Design review of a minibinder against the Acidithiobacillus DUF3293 domain-containing protein

Target sequence: MPKQRRPLLAMSLQEKPVSVSASYVAIWSNGRFRIKHPSLYSLFFDRLDRAYRESHYWIPGRYDFRIGGPAYGVLGVIITAWNPRSVPLSPWKNHLRQHQLIRTLRRAGYSYWRARCGRDDWWEESVLVHDMGMSAAYALAQQFAQQAFVYLDKRRVWLVYTHQQ

Starting binder: MSEKDLSPETRELLKAIQKGLAEFYKEGKDSKEPIAVLIPVPKEDAEKLVKLLEDFQKKQGKEAVKFEVFD

A model of the two together, with the target as the first chain:
Amino acid sequence: MPKQRRPLLAMSLQEKPVSVSASYVAIWSNGRFRIKHPSLYSLFFDRLDRAYRESHYWIPGRYDFRIGGPAYGVLGVIITAWNPRSVPLSPWKNHLRQHQLIRTLRRAGYSYWRARCGRDDWWEESVLVHDMGMSAAYALAQQFAQQAFVYLDKRRVWLVYTHQQ
Amino acid sequence: MSEKDLSPETRELLKAIQKGLAEFYKEGKDSKEPIAVLIPVPKEDAEKLVKLLEDFQKKQGKEAVKFEVFD
């Protein structure tokens, strides 16, 4: 089977990754919303959703974002490469994946701040990517097998779920 | 405009979303938890899907959910 191994999107995300064949429909709600469909991942394991909502998204020395809280005028995306599909990896593997994410962002020309997400004594490395749009964020999330990302629309902090193939 | 104007794949997606909306409305909950679901849709179907979903919500007497197209 001849598979296209394009890193199609990480490098040219903002430009054209999804305009090739698709648009996106966002369904914005102030509450849990479930879609059951053969082509879509079931979006809610209650435990996973609670983990996202209870986490701090910390930009050291600058911000402490929470889902549902103020975005303080920031536009962008908080995303990680750690623990793809929410399956824990070793610290070494997670570090390598995060490095690959940072390289992808640099090659695409994004500005970013290093971030941490978690609560209590547990943290994952993350990154706040400035001025990244929804389509580029979706493509990046798919590349790194992330089921969700955080979107800052200048006013509020949103939890955005993506489908997984 | 009718669902016939959508591709078969998008028509099935419309039905799945409408079922999810019906369950969401039934719970009657505005939990102030800002959540979005982002779904890829063929370009020619995206605005049509949104319009049909807005009309469905309006017919249910609801306005709790917003729909938006991104390119």

All structures and outcomes here are computed, and none rests on a binding measurement.

Step 1. The starting design, the first template, receives L21->R, E27->A and P42->D. L21, on the binder's first helix, rests against target F33, while the other two have no steady target contact. The variant ranks far worse, and its placement on the target is unresolved. A charged arginine probably suits the F33 ring less well than leucine, though the other mutations may also disturb the binder's fold.

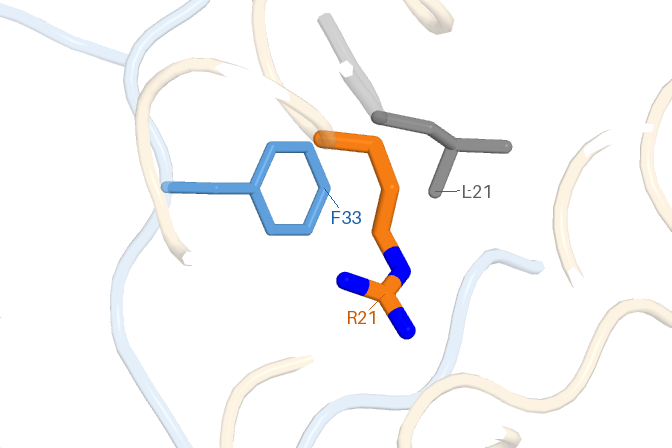
L21->R beside target F33, with the old side chain gray, the new one orange and target residues blue. The close-ups each come from a single predicted structure, whose polar contacts are dashed; only those that persist from model to model count as bonds in the text.

Step 2. A36->I changes a first-strand residue touching target W28 and V160. E68->G changes a second-strand residue that pairs its backbone with target A26 and hydrogen-bonds to W28. Together they rank far worse, with no reliable complex predicted. Isoleucine may be too long for the site, or flexible glycine may loosen the second strand.

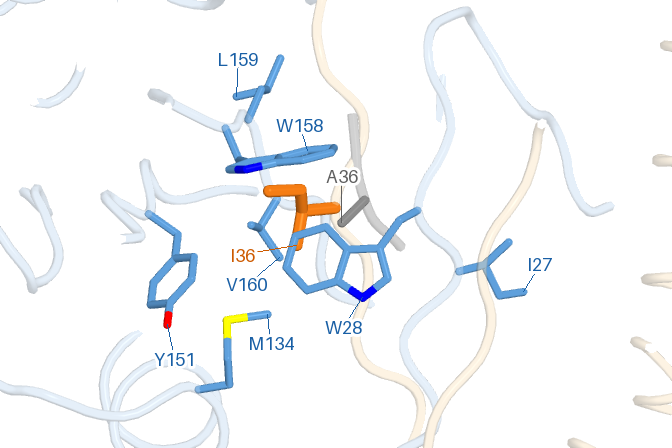
A36->I laid onto the template's pose, near target W28, W158 and V160.

Step 3. F24->Y alters a helix residue lying against target G31, R32 and F33, and A36->V revisits the alanine beside target W28 and V160. This pair ranks better and becomes the template. The tyrosine keeps the same neighbours, while the valine adds target W158 and retains the backbone bonds to target L159 and Y161. A small branched side chain plausibly fills this hydrophobic space more fully, although the tyrosine may share the credit.

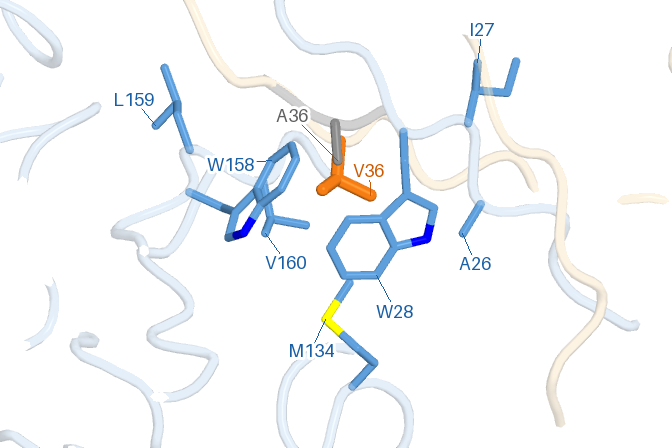
A36->V among target W28, W158 and V160.

Step 4. The mutations are I17->F, where the helix meets target I27 and I35, and V69->L, at a second-strand residue that only grazes target S23 and Y24. The result ranks far worse, and the binder has no dependable placement. The rigid ring may not fit where the helix closes onto the target's isoleucines, but the leucine cannot be cleared.

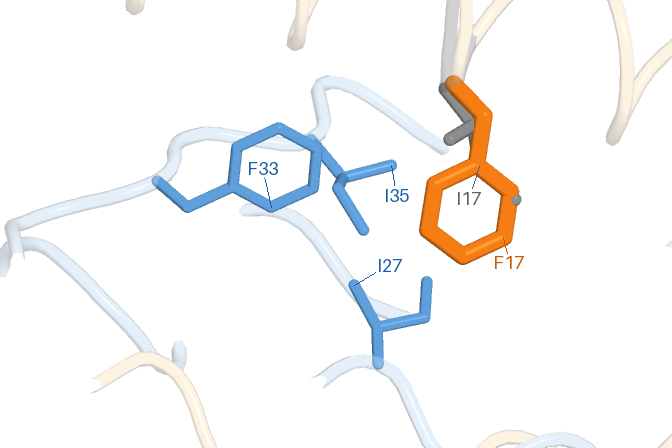
I17->F laid onto the template's pose, near target I27, F33 and I35.

Step 5. E33->A removes a loop glutamate that forms a salt bridge with target R32, touches R53 and bonds to the N30 backbone. L38->F enlarges a first-strand residue seated among target A26, M134, Y138, F149 and V160. The design ranks worse. Alanine loses both arginine contacts and shifts its backbone bond to target G31, while phenylalanine no longer touches F149. Lost charge pairing or a poorer pocket fit could each account for the drop.

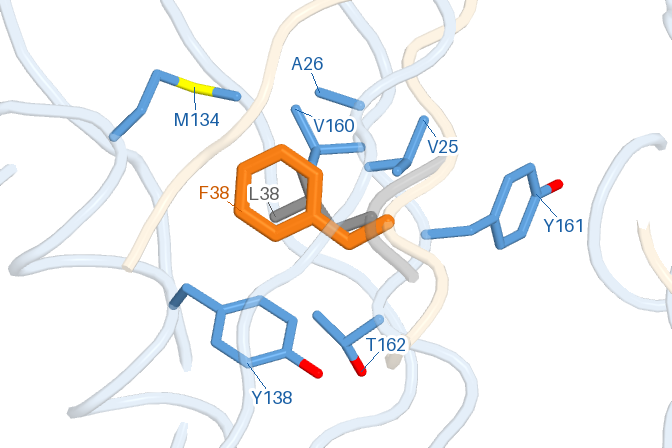
L38->F among target A26, M134, Y138 and V160.

Step 6. K32->H changes a loop residue that brushes target N30. I39->H changes a first-strand residue that pairs with target V25 and touches L40. Against the template, this ranks far worse. The loop histidine gains a backbone bond to N30, and the strand histidine keeps its pairing but trades target L40 for H163. A polar ring in hydrophobic surroundings is the likelier cost.

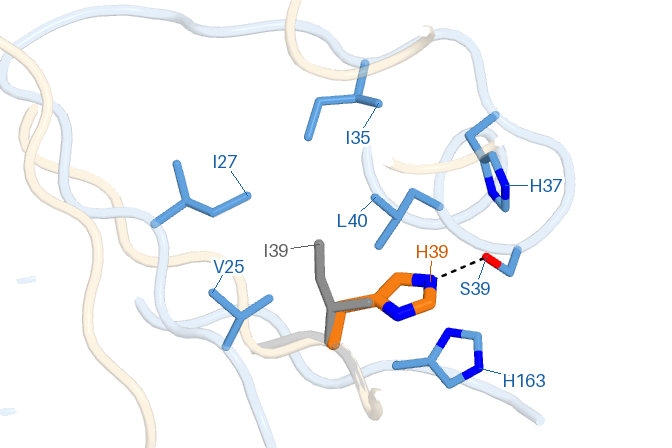
I39->H near target V25, L40 and H163.

Step 7. K32->E and I39->S, at those same positions, come with P34->L, whose loop proline touches target G68, R156 and W158 and makes a backbone hydrogen bond to R53. The three rank far worse. The glutamate forms a salt bridge with target R156 and the leucine adds contacts with target N30 and L159, but the serine loses L40. With step 6, this suggests that position 39 needs a hydrophobic side chain, though both variants also change binder K32.

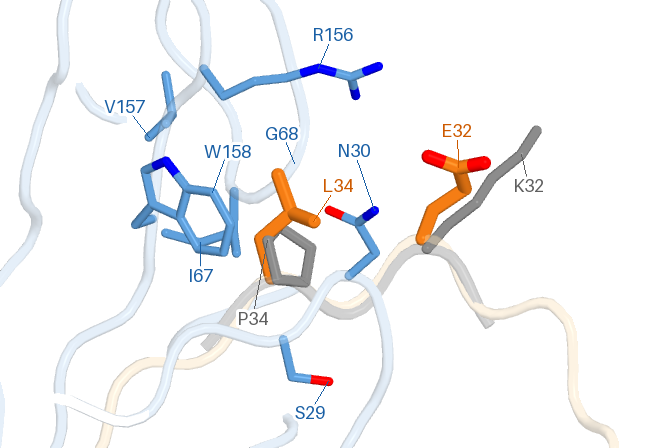
P34->L and K32->E near target N30, G68, R156 and W158.

Step 8. P40->A and V41->F alter the end of the first strand, where the proline touches target Y24 and H163 and the valine pairs with target S23 and touches V25. E68->P replaces the glutamate bonded to target A26 and W28. The variant ranks far worse, without a credible bound arrangement. Proline lacks the amide hydrogen that strand pairing uses, which makes it a suspect at 68, but the other mutations may hurt too.

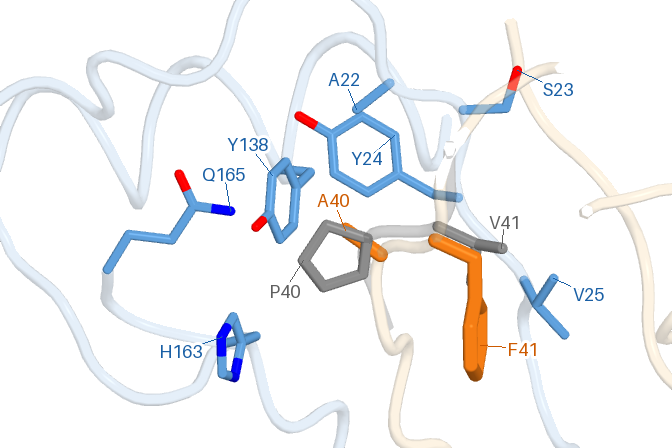
P40->A and V41->F laid onto the template's pose, near target S23, Y24, V25 and H163.

Step 9. G20->D changes a helix residue lightly touching target F33 and R34, E23->H one with no steady contact, and P40->M the proline beside target Y24 and H163. Here the design ranks far worse and the complex is uncertain. Both replacements of binder P40 accompany large drops, so its compact ring may matter, though aspartate could also crowd the helix against the target.

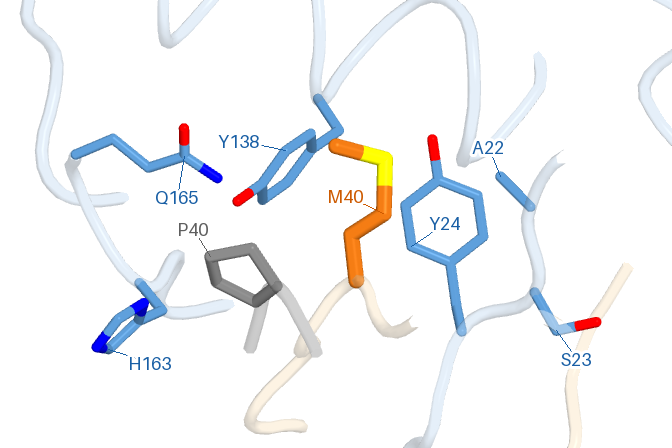
P40->M near target Y24, Y138 and H163.

Step 10. V41->H replaces the valine at target S23 and V25. F70->W enlarges a second-strand residue that pairs with target Y24 and touches A26 and M134. The pair ranks far worse, leaving no trustworthy pose to inspect. Either ring may be too bulky, and at 41 that reading also fits the phenylalanine of step 8.

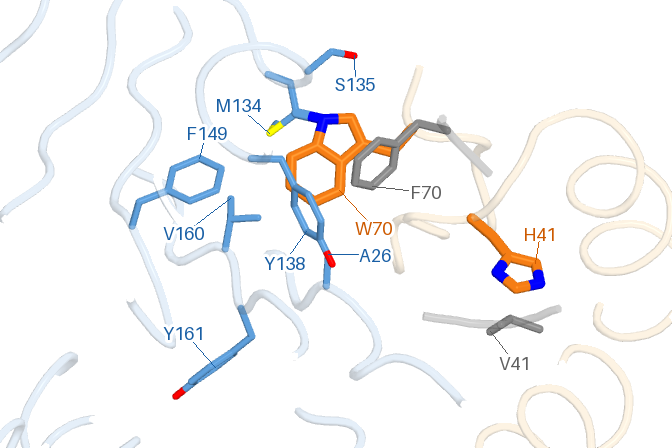
F70->W and V41->H, with target A26, M134 and Y138.

Step 11. P34->G removes the loop proline that contacts target R53, G68, R156 and W158, and E68->Q neutralizes the glutamate bonded to target A26 and W28. The variant ranks better, and both mutations carry forward. Glutamine preserves the old bonds. Glycine gives up the proline's contacts and pairs with the target L159 backbone, while the backbone of binder K32 reaches target R156 and binder E33 loses its salt bridge. Leucine also paired with L159 in step 7, so any benefit from glycine more likely lies in its flexibility, and the lost charge at 68 may contribute.

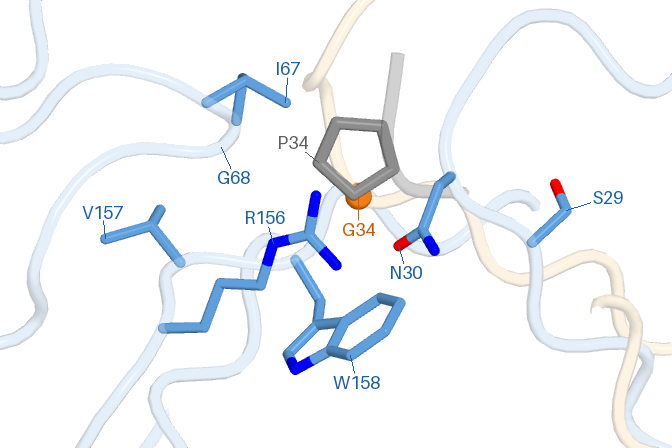
P34->G near target N30, G68, R156 and W158.

Step 12. M1->S changes the free terminus, and G20->S the helix glycine that skims target F33 and R34. I35->T changes a first-strand residue that pairs with target S29 and touches G31, R53, L159 and Y161. This combination ranks better and is the new template. The terminus stays free, while the helix serine contacts target F33 and hydrogen-bonds to the K36 backbone. Threonine keeps target S29 and Y161 and hydrogen-bonds to R53 and the G31 backbone, and binder E33 regains its salt bridge with target R32. Small hydroxyl side chains seem to satisfy polar groups that their predecessors could not, though neither is tested alone.

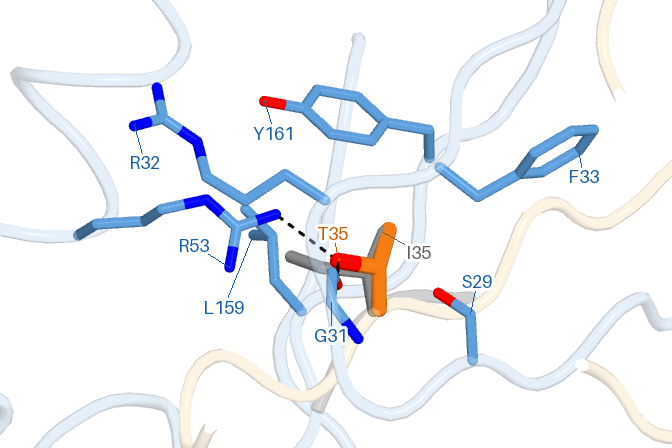
I35->T among target S29, G31, R53 and Y161.

Step 13. S31->G alters a loop residue in slight contact with target N30 and G31, and V69->I a strand residue in slight contact with target S23 and Y24. The design ranks better, so the template takes both. The glycine backbone hydrogen-bonds to target R156, while isoleucine remains peripheral and just reaches target V25. A more pliable loop may help, but the modest contact changes leave the cause open.

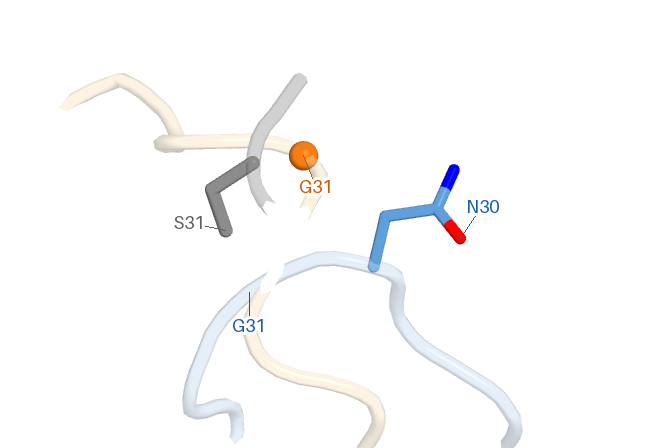
S31->G beside target N30 and G31.

Step 14. E9->N changes a helix residue that grazes target Q165, and F67->Y adds a hydroxyl to the second-strand ring lying on target I27. This variant ranks worse. Asparagine has no steady contact, and tyrosine still meets I27. Nearby, binder V36 loses target A26 and binder V37 loses target F33, while the helix gains contacts elsewhere. These mixed shifts do not clearly explain the result.

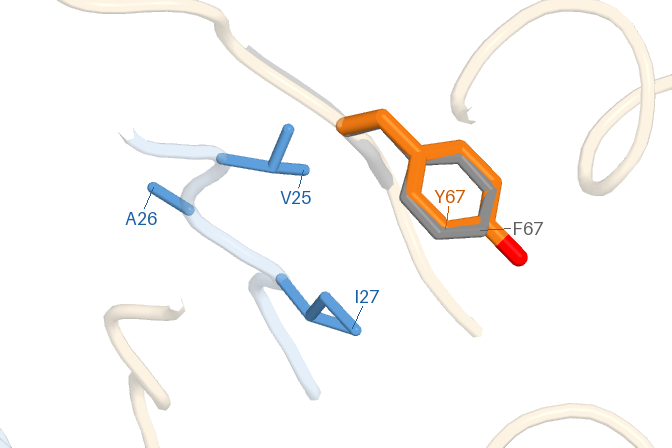
F67->Y beside target V25, A26 and I27.

Step 15. V36->A shortens the valine that now touches target A26, W28, M134, W158 and V160. V37->I lengthens its neighbour, which pairs with target I27 and touches the target's F33 and I35. The two rank far worse. Alanine retains its backbone bonds but, of those side-chain partners, only W28 and V160, while isoleucine adds target R34. An underfilled pocket at 36 would agree with step 3, although crowding at 37 is also possible.

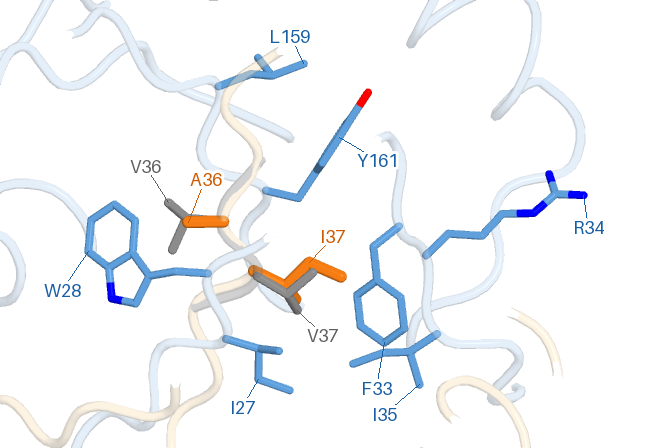
V36->A and V37->I near target I27, W28, F33 and I35.

Step 16. G31->Y replaces the loop glycine whose backbone bonds to target R156, and I69->F the isoleucine at the fringe of target S23, Y24 and V25. The variant ranks about the same, and the template stays. The R156 bond disappears, and both rings touch the target only lightly. These positions appear to have room for bulk, and that bond seems dispensable, unless the two mutations offset each other.

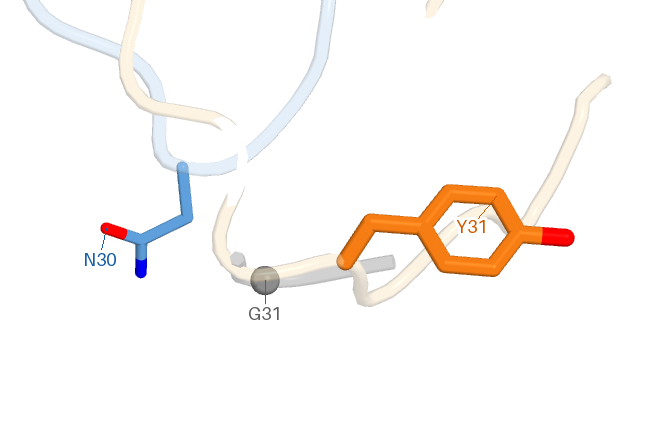
G31->Y beside target N30.

Step 17. T35->L replaces the threonine that hydrogen-bonds to target G31 and R53, and K66->V a second-strand lysine paired with the target W28 backbone. The outcome ranks far worse. Both keep their strand pairing and valine adds contact with the W28 side chain, but leucine loses the hydroxyl's bonds. With step 12, this points to threonine's polar tip as valuable, though removing the lysine may also cost something.

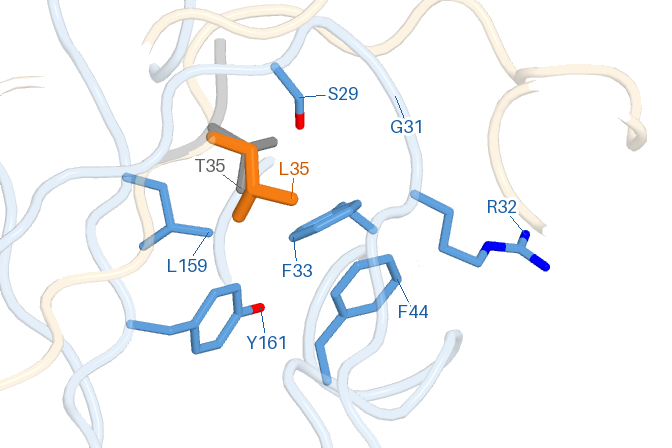
T35->L among target S29, G31 and Y161.

Step 18. K32->S changes a loop residue whose backbone bonds to target N30 and R156, V37->Y the valine at target I27, F33 and I35, and D71->Y the terminal aspartate bonded to target S23 and S135. The design ranks worse. Serine loses the N30 bond, and the terminal tyrosine merely rests on S23. The tyrosine at 37 hydrogen-bonds to the backbone of target F33 and I35 and adds target R34, L40 and Y161. Those gains may be outweighed by crowding or by the bonds lost elsewhere.

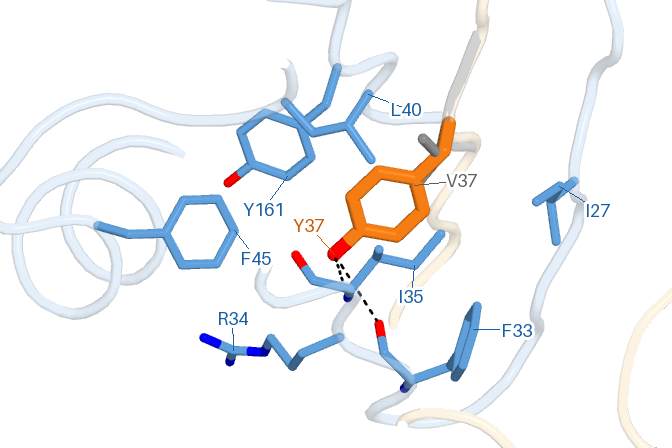
V37->Y among target F33, R34, I35, L40 and Y161.

The best design is the template from step 13, which ranks far better than the start and has a confidently predicted interface. It carries M1->S, G20->S, F24->Y, S31->G, P34->G, I35->T, A36->V, E68->Q and V69->I.

Final binder: SSEKDLSPETRELLKAIQKSLAEYYKEGKDGKEGTVVLIPVPKEDAEKLVKLLEDFQKKQGKEAVKFQIFD

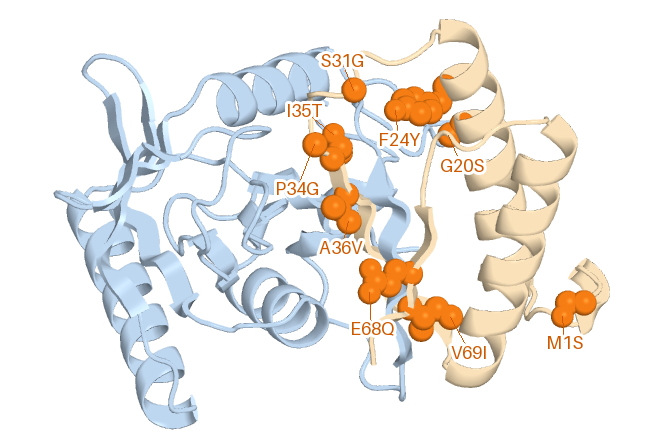
The final complex, with the target pale blue, the binder pale orange and side chains that differ from the start as orange spheres.

The predictions favor a binder that joins the target's sheet. Its first strand, residues 35 to 41, pairs with target S23 to S29 on one side and L159 to H163 on the other, and its second pairs with target Y24, A26 and W28. Since every step combines mutations, the side-chain preferences are inferences.

On the first strand, the favored residues are threonine at 35 for target G31 and R53, valine at 36 for the hydrophobic space around target W28 and V160, and leucine at 38 near target M134 and Y138. Compact hydrophobic residues suit 37, 39 and 41, with proline at 40. On the second strand, phenylalanines at 67 and 70 cover target I27 and M134, and glutamine at 68 hydrogen-bonds to target W28. The helix offers I17 to the target's isoleucines and S20, L21 and Y24 to target F33. The loop does well with glycine at 34 and glutamate at 33 facing target R32, while binder positions 31 and 69 appear more tolerant.

The predictions disfavor polar residues at binder position 39, glycine or proline at 68, alanine in place of valine at 36, and larger side chains at 17, 37, 38, 41 and 70. Additional contacts alone are a poor guide to predicted binding on this target.